A phenylalanine in a surface loop is the landmark of this site on a bacterial cytoplasmic protein. Around it lie prolines, lysines and the aromatic side chains of a neighbouring helix. The binder is a nanobody, and residues are numbered sequentially along each chain, without an antibody numbering scheme.

Target: MQPVIPDKNEFISLTTMKMPFGKYKGLRLVDLPEPYLVWFSRKGFPEGKLGRLLRTVYEIKLNGLEYLFKQK

Starting nanobody: QVKLEESGGGLVQAGGSLRLSCAASGSISGIYVMGWFRQAPGKEREFVADIIWSDGSKYYADSVKGRFTIYRDNYKNTVYLQMNSLKPEDTAVYYCNAWDSRTDEMYWGQGTQVTVSS

Modelled complex:
Amino acid sequence: MQPVIPDKNEFISLTTMKMPFGKYKGLRLVDLPEPYLVWFSRKGFPEGKLGRLLRTVYEIKLNGLEYLFKQK
Amino acid sequence: QVKLEESGGGLVQAGGSLRLSCAASGSISGIYVMGWFRQAPGKEREFVADIIWSDGSKYYADSVKGRFTIYRDNYKNTVYLQMNSLKPEDTAVYYCNAWDSRTDEMYWGQGTQVTVSS
């Protein structure tokens, strides 16, 4: 079972990687609107690193763990 | 490398229609998504629509939903944008783009001008 809470390296990727295509191109993955992530969850996430990160962001938002992205 | 060539732009009166085409060539096996952005003078480039190559899923900007239709040719590496009920606000240079999910490379076409007169 994959944990919902990302490890340190994955967390860095989630907060720095930007969406490479589409309506929200250039937005950090953690800042993607939940409805857009739901759309991906229904059709399927992309393969590879982007897909894994998008799924992790989706699961974090689904479980109410967005405070993990709040950093100062 | 991937090359994108747009065509179909031009001058049209408000309420009219145009169809844009974008042909992809080269090493295209890794392309996950193709789509369109547009840029009006003095404004940032904005998303219009895209289509996911493997399953045909489509996503539209709110400003064009119901008026524009994106689709692909099943036998060609070509994406089309059918633009109906055009408004002066649709005036922009329209750019085709593609993203290769295997190499994480983004490709852009040269752009085609669409001008909608009132």
């Amino acid at each position: 079972m994959q944990p919902v809470i990302p490890d340190k390296n994955e967390f860095i990727s989630l907060t720095t990687m930007k969406m490479p295509f589409g309506k929200y191109k250039g937005l950090r993955l953690v800042d993607l609107p939940e409805p857009y992530l739901v759309w991906f969850s229904r059709k399927g996430f992309p393969e590879g690193k982007l897909g894994r990160l998008l799924r992790t962001v989706y699961e974090i938002k689904l479980n109410g763990l967005e405070y993990l992205f709040k950093q100062k | 490398q991937v090359k994108l060539e747009e065509s179909g732009g031009g001058l049209v009166q408000a309420g009219g229609s145009l169809r844009l085409s974008c042909a992809a060539s080269g090493s295209i096996s890794g392309i996950y998504v193709m789509g369109w952005f547009r840029q009006a003078p003095g404004k940032e480039r904005e998303f219009v629509a895209d289509i996911i190559w493997s399953d045909g899923s489509k996503y539209y900007a709110d400003s064009v939903k119901g008026r524009f239709t994106i689709y692909r040719d099943n036998y060609k590496n070509t994406v089309y944008l059918q633009m109906n009920s055009l408004k002066p606000e649709d005036t922009a240079v329209y750019y085709c783009n593609a993203w290769d999910s295997r190499t994480d490379e983004m490709y852009w076409g040269q752009g085609t001008q669409v001008t909608v007169s009132s």

Nobody has measured binding here: every structure and outcome is a computed prediction.

That phenylalanine, target F21, initially meets binder Y32 and V33 in CDR1, and W99 and M106 in CDR3. In CDR2, binder I52, S57 and Y59 lie against target W39 on the helix. Each candidate is compared with the baseline, the best design so far.

Problem: Is Y32F+V33D+W99Y a better binder than the starting design?

Solution: No, it is predicted to be far poorer, with no reliable pose. All three binder positions originally touch target F21, and Y32 also hydrogen-bonds to target K43. Putting aspartate's charge against an aromatic ring may be costly, but the substitutions cannot be separated.

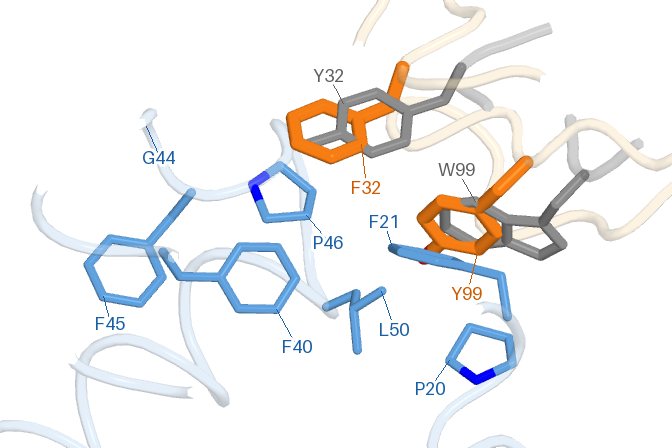
Y32F and W99Y near target P20, F21 and P46, with old side chains gray, new ones orange and target residues blue. Only one of the repeated predictions is pictured each time, with dashes for its possible hydrogen bonds; only those that persist from model to model count as bonds in the text.

Problem: Is W99Y+D104E a weaker or stronger partner for the target?

Solution: Apparently neither, by prediction, so the baseline stays. Tyrosine keeps tryptophan's contacts with target P20, F21 and L50, suggesting that a smaller ring suffices. In CDR3, D104 only grazes target P20, whereas the longer E104 hydrogen-bonds to the target K49 backbone. Binder Y32 trades its bond to target K43 for one to the G44 backbone.

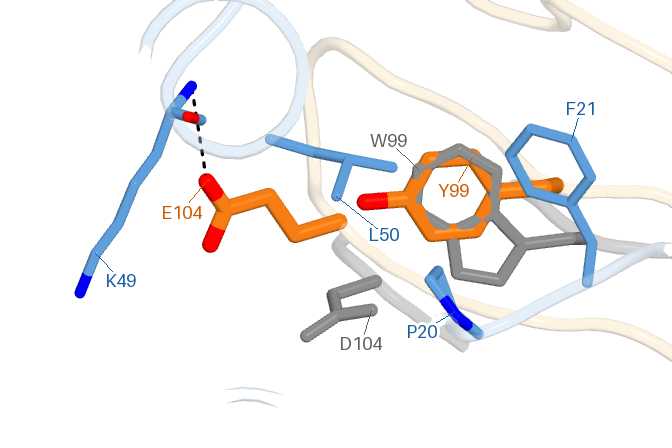
W99Y and D104E with target P20, F21, K49 and L50.

Problem: Does Y32F+I52Q make the binder stick better?

Solution: No, predicted binding is much worse, and no dependable pose emerges. The binder loses the hydroxyl that bonds to target K43, while a polar amide replaces the isoleucine against target W39 and K43. Either change, or the pairing, could be responsible.

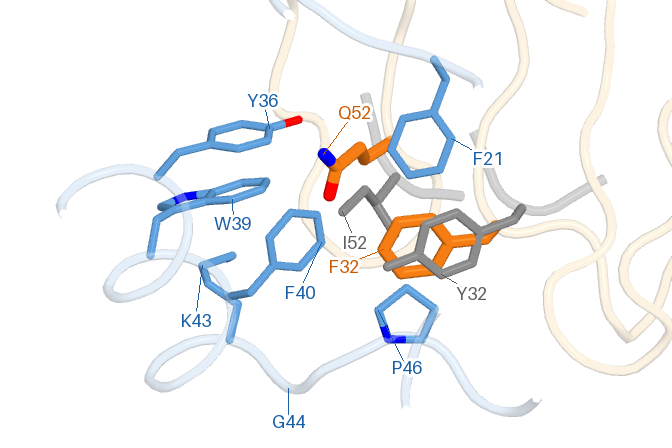
Y32F and I52Q with target F21, W39, K43 and P46.

Problem: Gain, loss or no change from I52Q+D55N?

Solution: A large predicted loss, with the placement uncertain. Binder D55, in CDR2, only brushes target K43, though neutralizing it could remove some attraction to that lysine. The recurrence of I52Q makes it a suspect in this background, without proving the case.

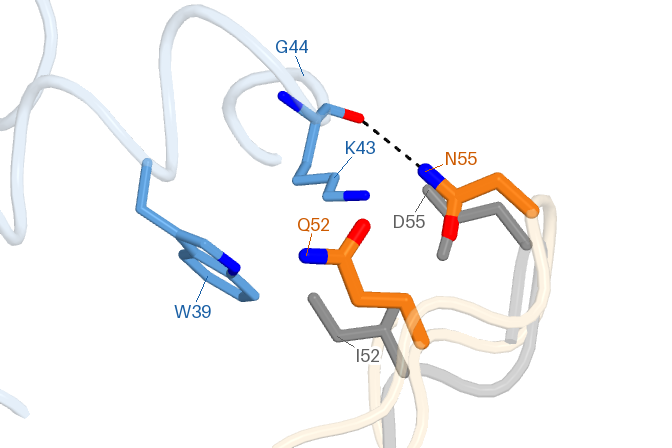
I52Q and D55N with target W39, K43 and G44.

Problem: With Y32Q+Y59R, does the binder become less sticky?

Solution: Yes, far less in the prediction, which finds no convincing pose. Two binder rings disappear: Y32 from target F21 and P46, and Y59 from target K23, Y36 and W39. Flexible polar chains probably cover these surfaces poorly, and arginine brings positive charge toward a lysine.

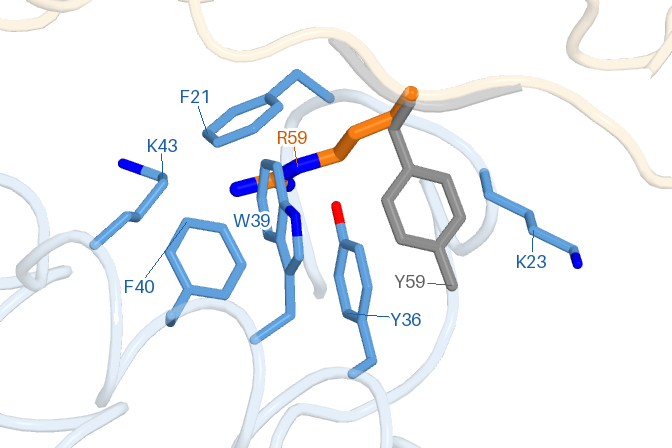
Y59R, laid onto the earlier design's pose, with target K23, Y36 and W39.

Problem: Would Y32W+V33L+D50F bind less well than the baseline?

Solution: Yes, it is expected to bind much less well, and its pose is unresolved. Every substitution adds bulk near target F21, including at CDR2 position 50, where aspartate only skims target F21 and G22. Crowding is a plausible cause.

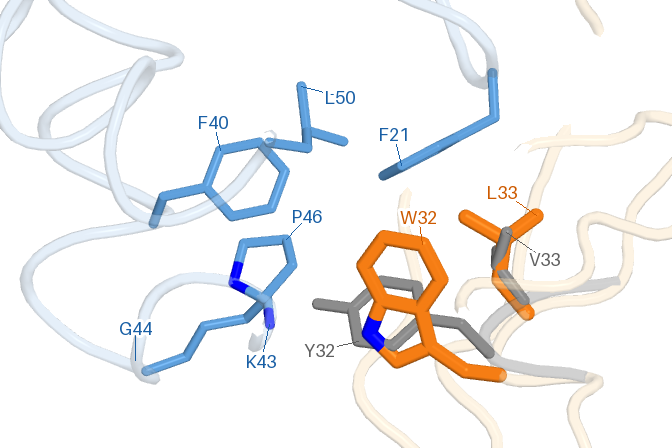
Y32W and V33L, laid onto the earlier design's pose, with target F21, F40 and P46.

Problem: Does V33I+W99V make a better binder?

Solution: No, a far poorer one is predicted, without a trustworthy pose. Isoleucine enlarges the side chain touching target F21, while valine probably cannot span target P20, F21 and L50 as a ring does. Staying hydrophobic is apparently not enough.

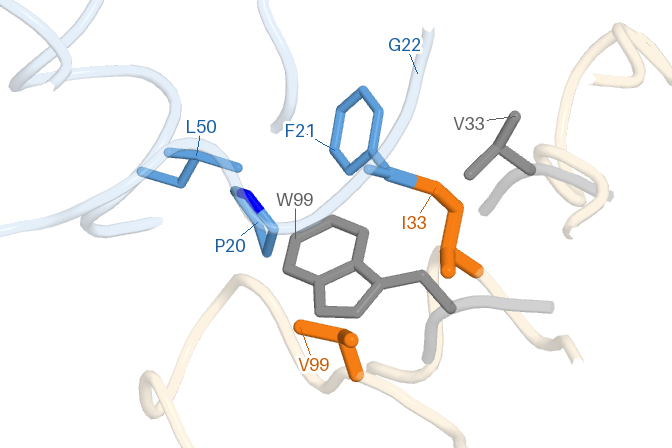
W99V and V33I with target P20, F21 and L50.

Problem: Is D104E+M106V a weaker or stronger partner?

Solution: Stronger, the model suggests, and it becomes the baseline. The light contact at binder position 104 moves from target P20 to K49. Methionine rests against target F21 and K25, whereas the shorter valine just grazes P20 and K25. These sparse contacts do not explain the improvement.

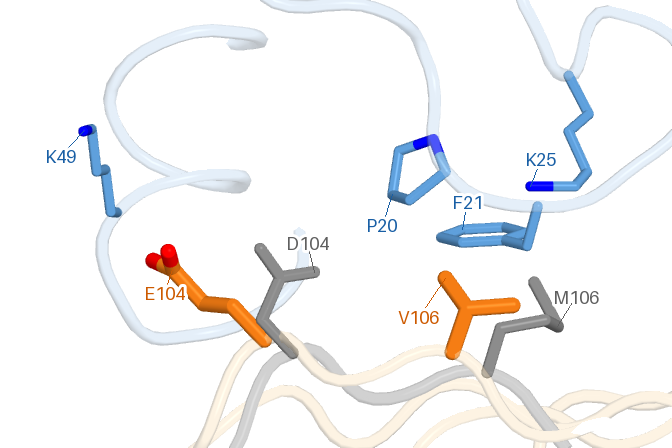
M106V and D104E with target P20, F21, K25 and K49.

Problem: Does V33I+D50T+E104Q help the binder stick?

Solution: No, computed binding is much worse, with no settled pose. The binder gives up acids at the fringes of target F21 and K49, which may matter on a lysine-rich surface. It also enlarges V33 again, so the cause remains ambiguous.

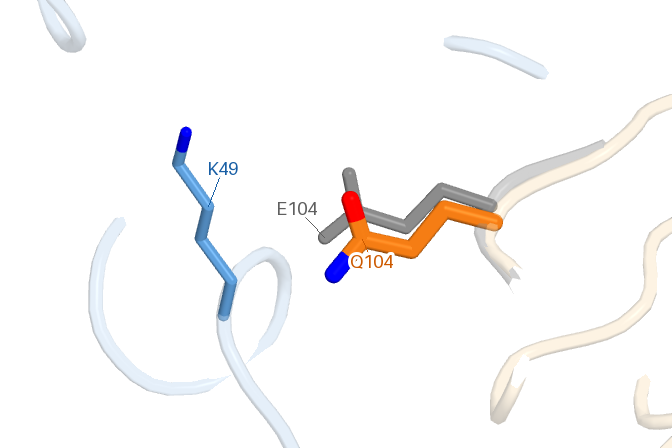
E104Q, laid onto the earlier design's pose, with target K49.

Problem: Gain, loss or no change from V33D+I52Q?

Solution: A large loss is predicted, and the binder shifts. D33 still touches target F21 and adds a salt bridge to K25. Position 52 leaves its light contact with target W39 and K43 for F21 and G22. Binder Y32 loses target P46, and framework F47 slides from target G22 and K23 to K25. The new salt bridge evidently fails to make up for the disruption.

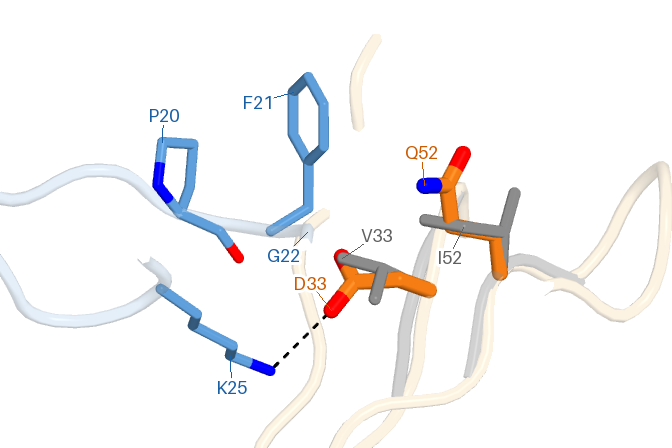
V33D and I52Q with target F21, G22 and K25, the old binder laid onto the new pose.

Problem: Does I52W+W99V leave the binder less sticky?

Solution: Yes, much less by prediction, and no clear pose forms. Tryptophan may be too large beside target W39 and K43, while valine again removes the ring facing target P20, F21 and L50.

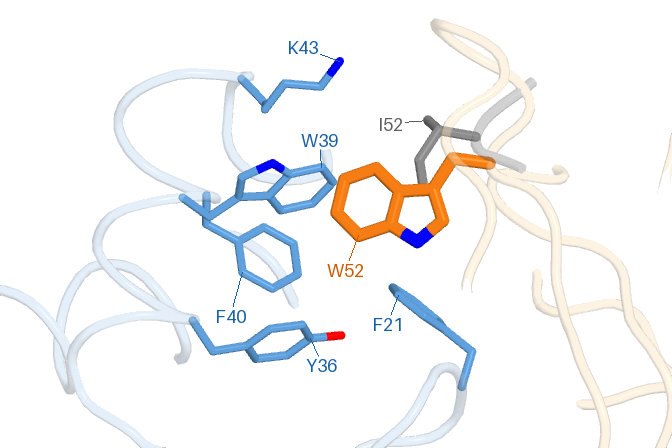
I52W with target W39, F40 and K43.

Problem: Would I52L+W99Y bind less well than the baseline?

Solution: No, it is expected to bind better, and both substitutions carry forward. Leucine settles against target W39 and K43, which isoleucine only brushes in the baseline, perhaps because it branches farther from the backbone. Y99 keeps the tryptophan's partners. Binder Y32 also gains contact with target F40 and F45 and a hydrogen bond to the G44 backbone.

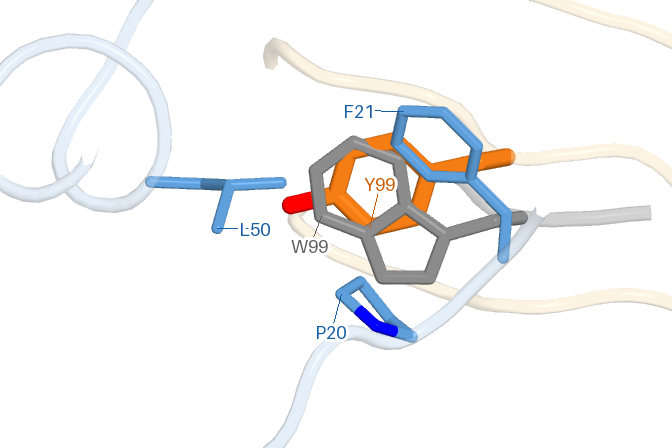
W99Y with target P20, F21 and L50.

Problem: Is Y32F+D55N+K58P a better binder?

Solution: Yes, it is predicted to be better and becomes the baseline. F32 gives up the bond to target G44 but keeps F21, F40, F45 and P46, so the ring seems to matter more than the hydroxyl. N55 turns a glancing contact into a hydrogen bond with the target K43 backbone. P58, like the lysine before it, hardly touches target W39, but may stiffen CDR2. The gain belongs to the set, and comes despite binder S57 and E104 losing hydrogen bonds.

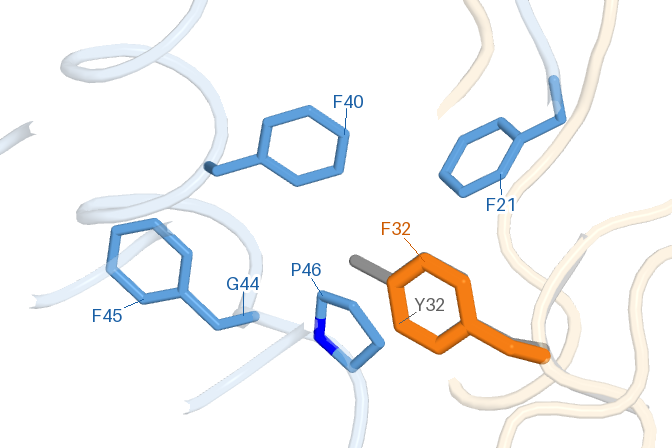
Y32F with target F21, F40, F45 and P46.

Problem: Is V33L+Y99L+E104W a weaker or stronger partner?

Solution: Much weaker, the model indicates, with no credible pose. Beside target F21, binder position 33 grows and position 99 loses its ring. A bulky tryptophan also replaces the acid near target K49. Any of these could spoil the fit.

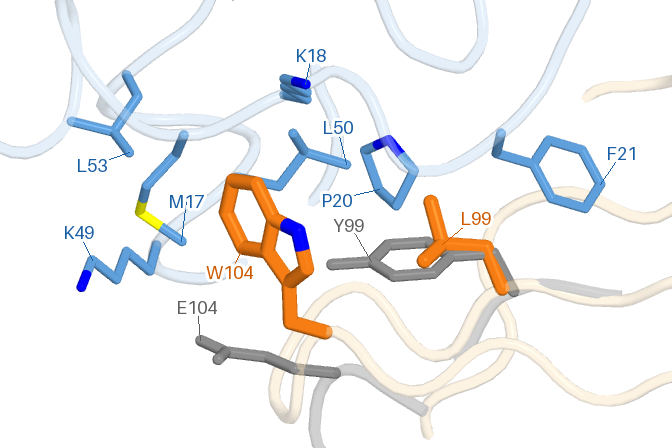
E104W and Y99L with target P20, F21, K49 and L50.

Problem: Does S57V+V106W improve the binder's grip?

Solution: No, predicted binding is far worse, and the pose is undetermined. Small, polar S57 lies against target W39 and K43, while V106 just reaches target P20. The larger replacements may not have room.

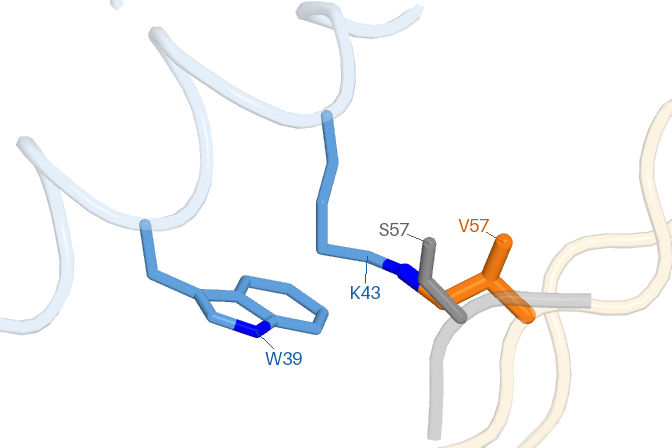
S57V with target W39 and K43.

Problem: Gain, loss or no change from P58K+E104G+V106A?

Solution: A predicted loss. Restored K58 grazes target W39 much as proline does, while the trimmed CDR3 residues lose their light contacts with target K49 and P20. Those contacts may contribute, or the loops may become too flexible without proline and with glycine.

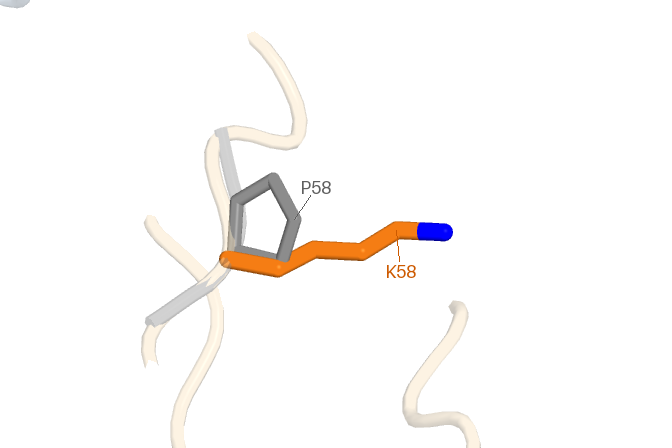
Close-up of P58K, with no target residue near enough to be drawn.

Problem: With G56S+P58K+E104L, is the binder less sticky?

Solution: Yes, far less in the model. CDR2 position 56 has no lasting target contact either way, K58 still skims target W39, and L104 loses target K49. Elsewhere, binder S57 leaves target W39, binder S101 leaves target E47, and the salt bridge from framework D62 to target K23 breaks. Replacing glycine and proline may reshape CDR2, with effects beyond the substituted positions.

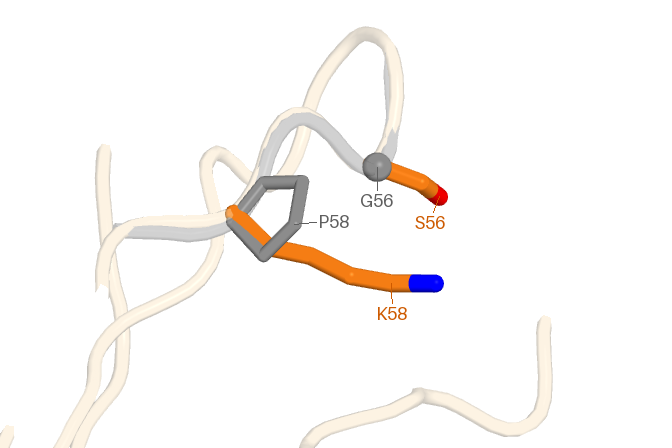
Close-up of P58K and G56S, with no target residue near enough to be drawn.

Problem: Would L52Q+E105K bind less well than the baseline?

Solution: No, it is expected to bind about as well, and the baseline stays. Q52 keeps leucine's contacts with target W39 and K43 and hydrogen-bonds to the G44 backbone, though binder S57 loses target W39. CDR3 position 105 stays clear of the target. Glutamine appears in several poor candidates above, so its tolerance seems to depend on the surrounding residues.

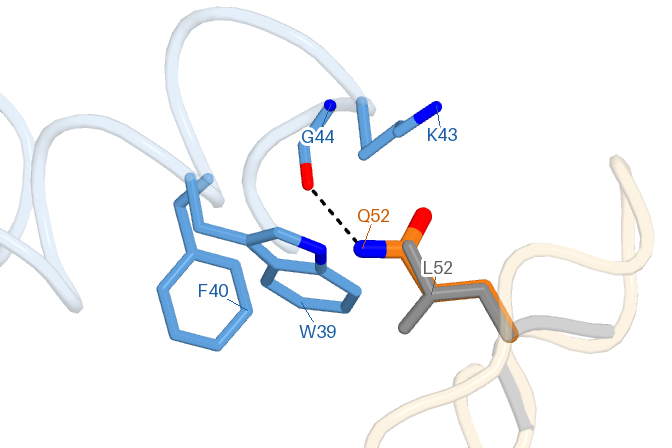
L52Q with target W39, K43 and G44.

Problem: Does L52F+V106L give a better binder?

Solution: No, a poorer one is predicted. F52 keeps target W39 and reaches F21 and F40, but loses K43. L106 moves from grazing target P20 to resting on K25, and binder S101 loses target E47. The extra bulk may make new contacts at the expense of the overall fit.

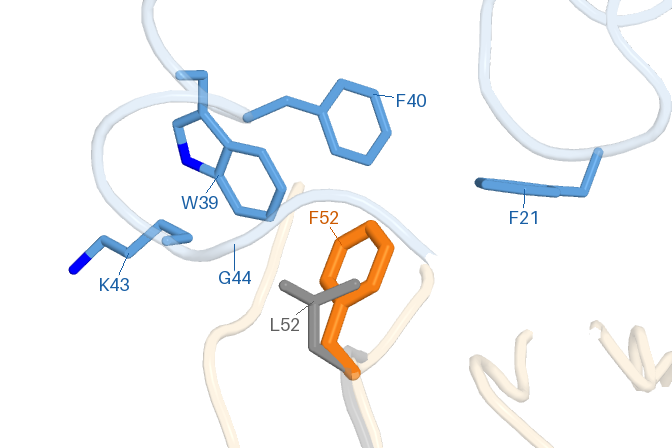
L52F with target F21, W39 and F40.

The best design overall carries Y32F+I52L+D55N+K58P+W99Y+D104E+M106V. It is predicted to bind far better than the start, with a confidently modelled interface.

Final nanobody: QVKLEESGGGLVQAGGSLRLSCAASGSISGIFVMGWFRQAPGKEREFVADILWSNGSPYYADSVKGRFTIYRDNYKNTVYLQMNSLKPEDTAVYYCNAYDSRTEEVYWGQGTQVTVSS

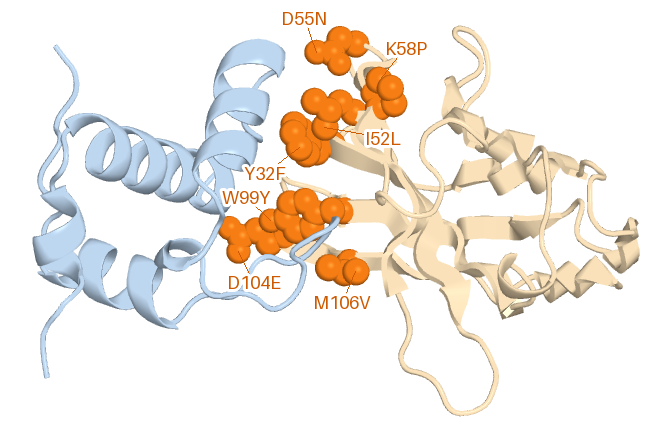
The whole final complex, with the target pale blue, the binder pale orange and side chains that differ from the start as orange spheres.

Since substitutions always come in groups, the preferences at single positions are inferences. The predictions favor phenylalanine or tyrosine at binder position 32, against target F21, F40, F45 and P46, and an aromatic ring at 99, against target P20, F21 and L50. They favor keeping valine at 33, as every candidate that changes it fares far worse.

Along the target's W39 and K43, they favor a medium-sized side chain at binder position 52, with leucine preferred and glutamine tolerated in the final background. The best design supports it with N55, G56, a small S57, P58 and an aromatic Y59. Binder framework residues F37 and F47 cover target K25 and K23 respectively, and binder D62 pairs with that same K23. At the CDR3 edge, glutamate at 104 and valine at 106 are favored despite their slight contact.

The predictions argue against removing the rings at binder positions 32, 59 and 99, adding bulk or charge at 33, and placing large aromatics at 52 or 106.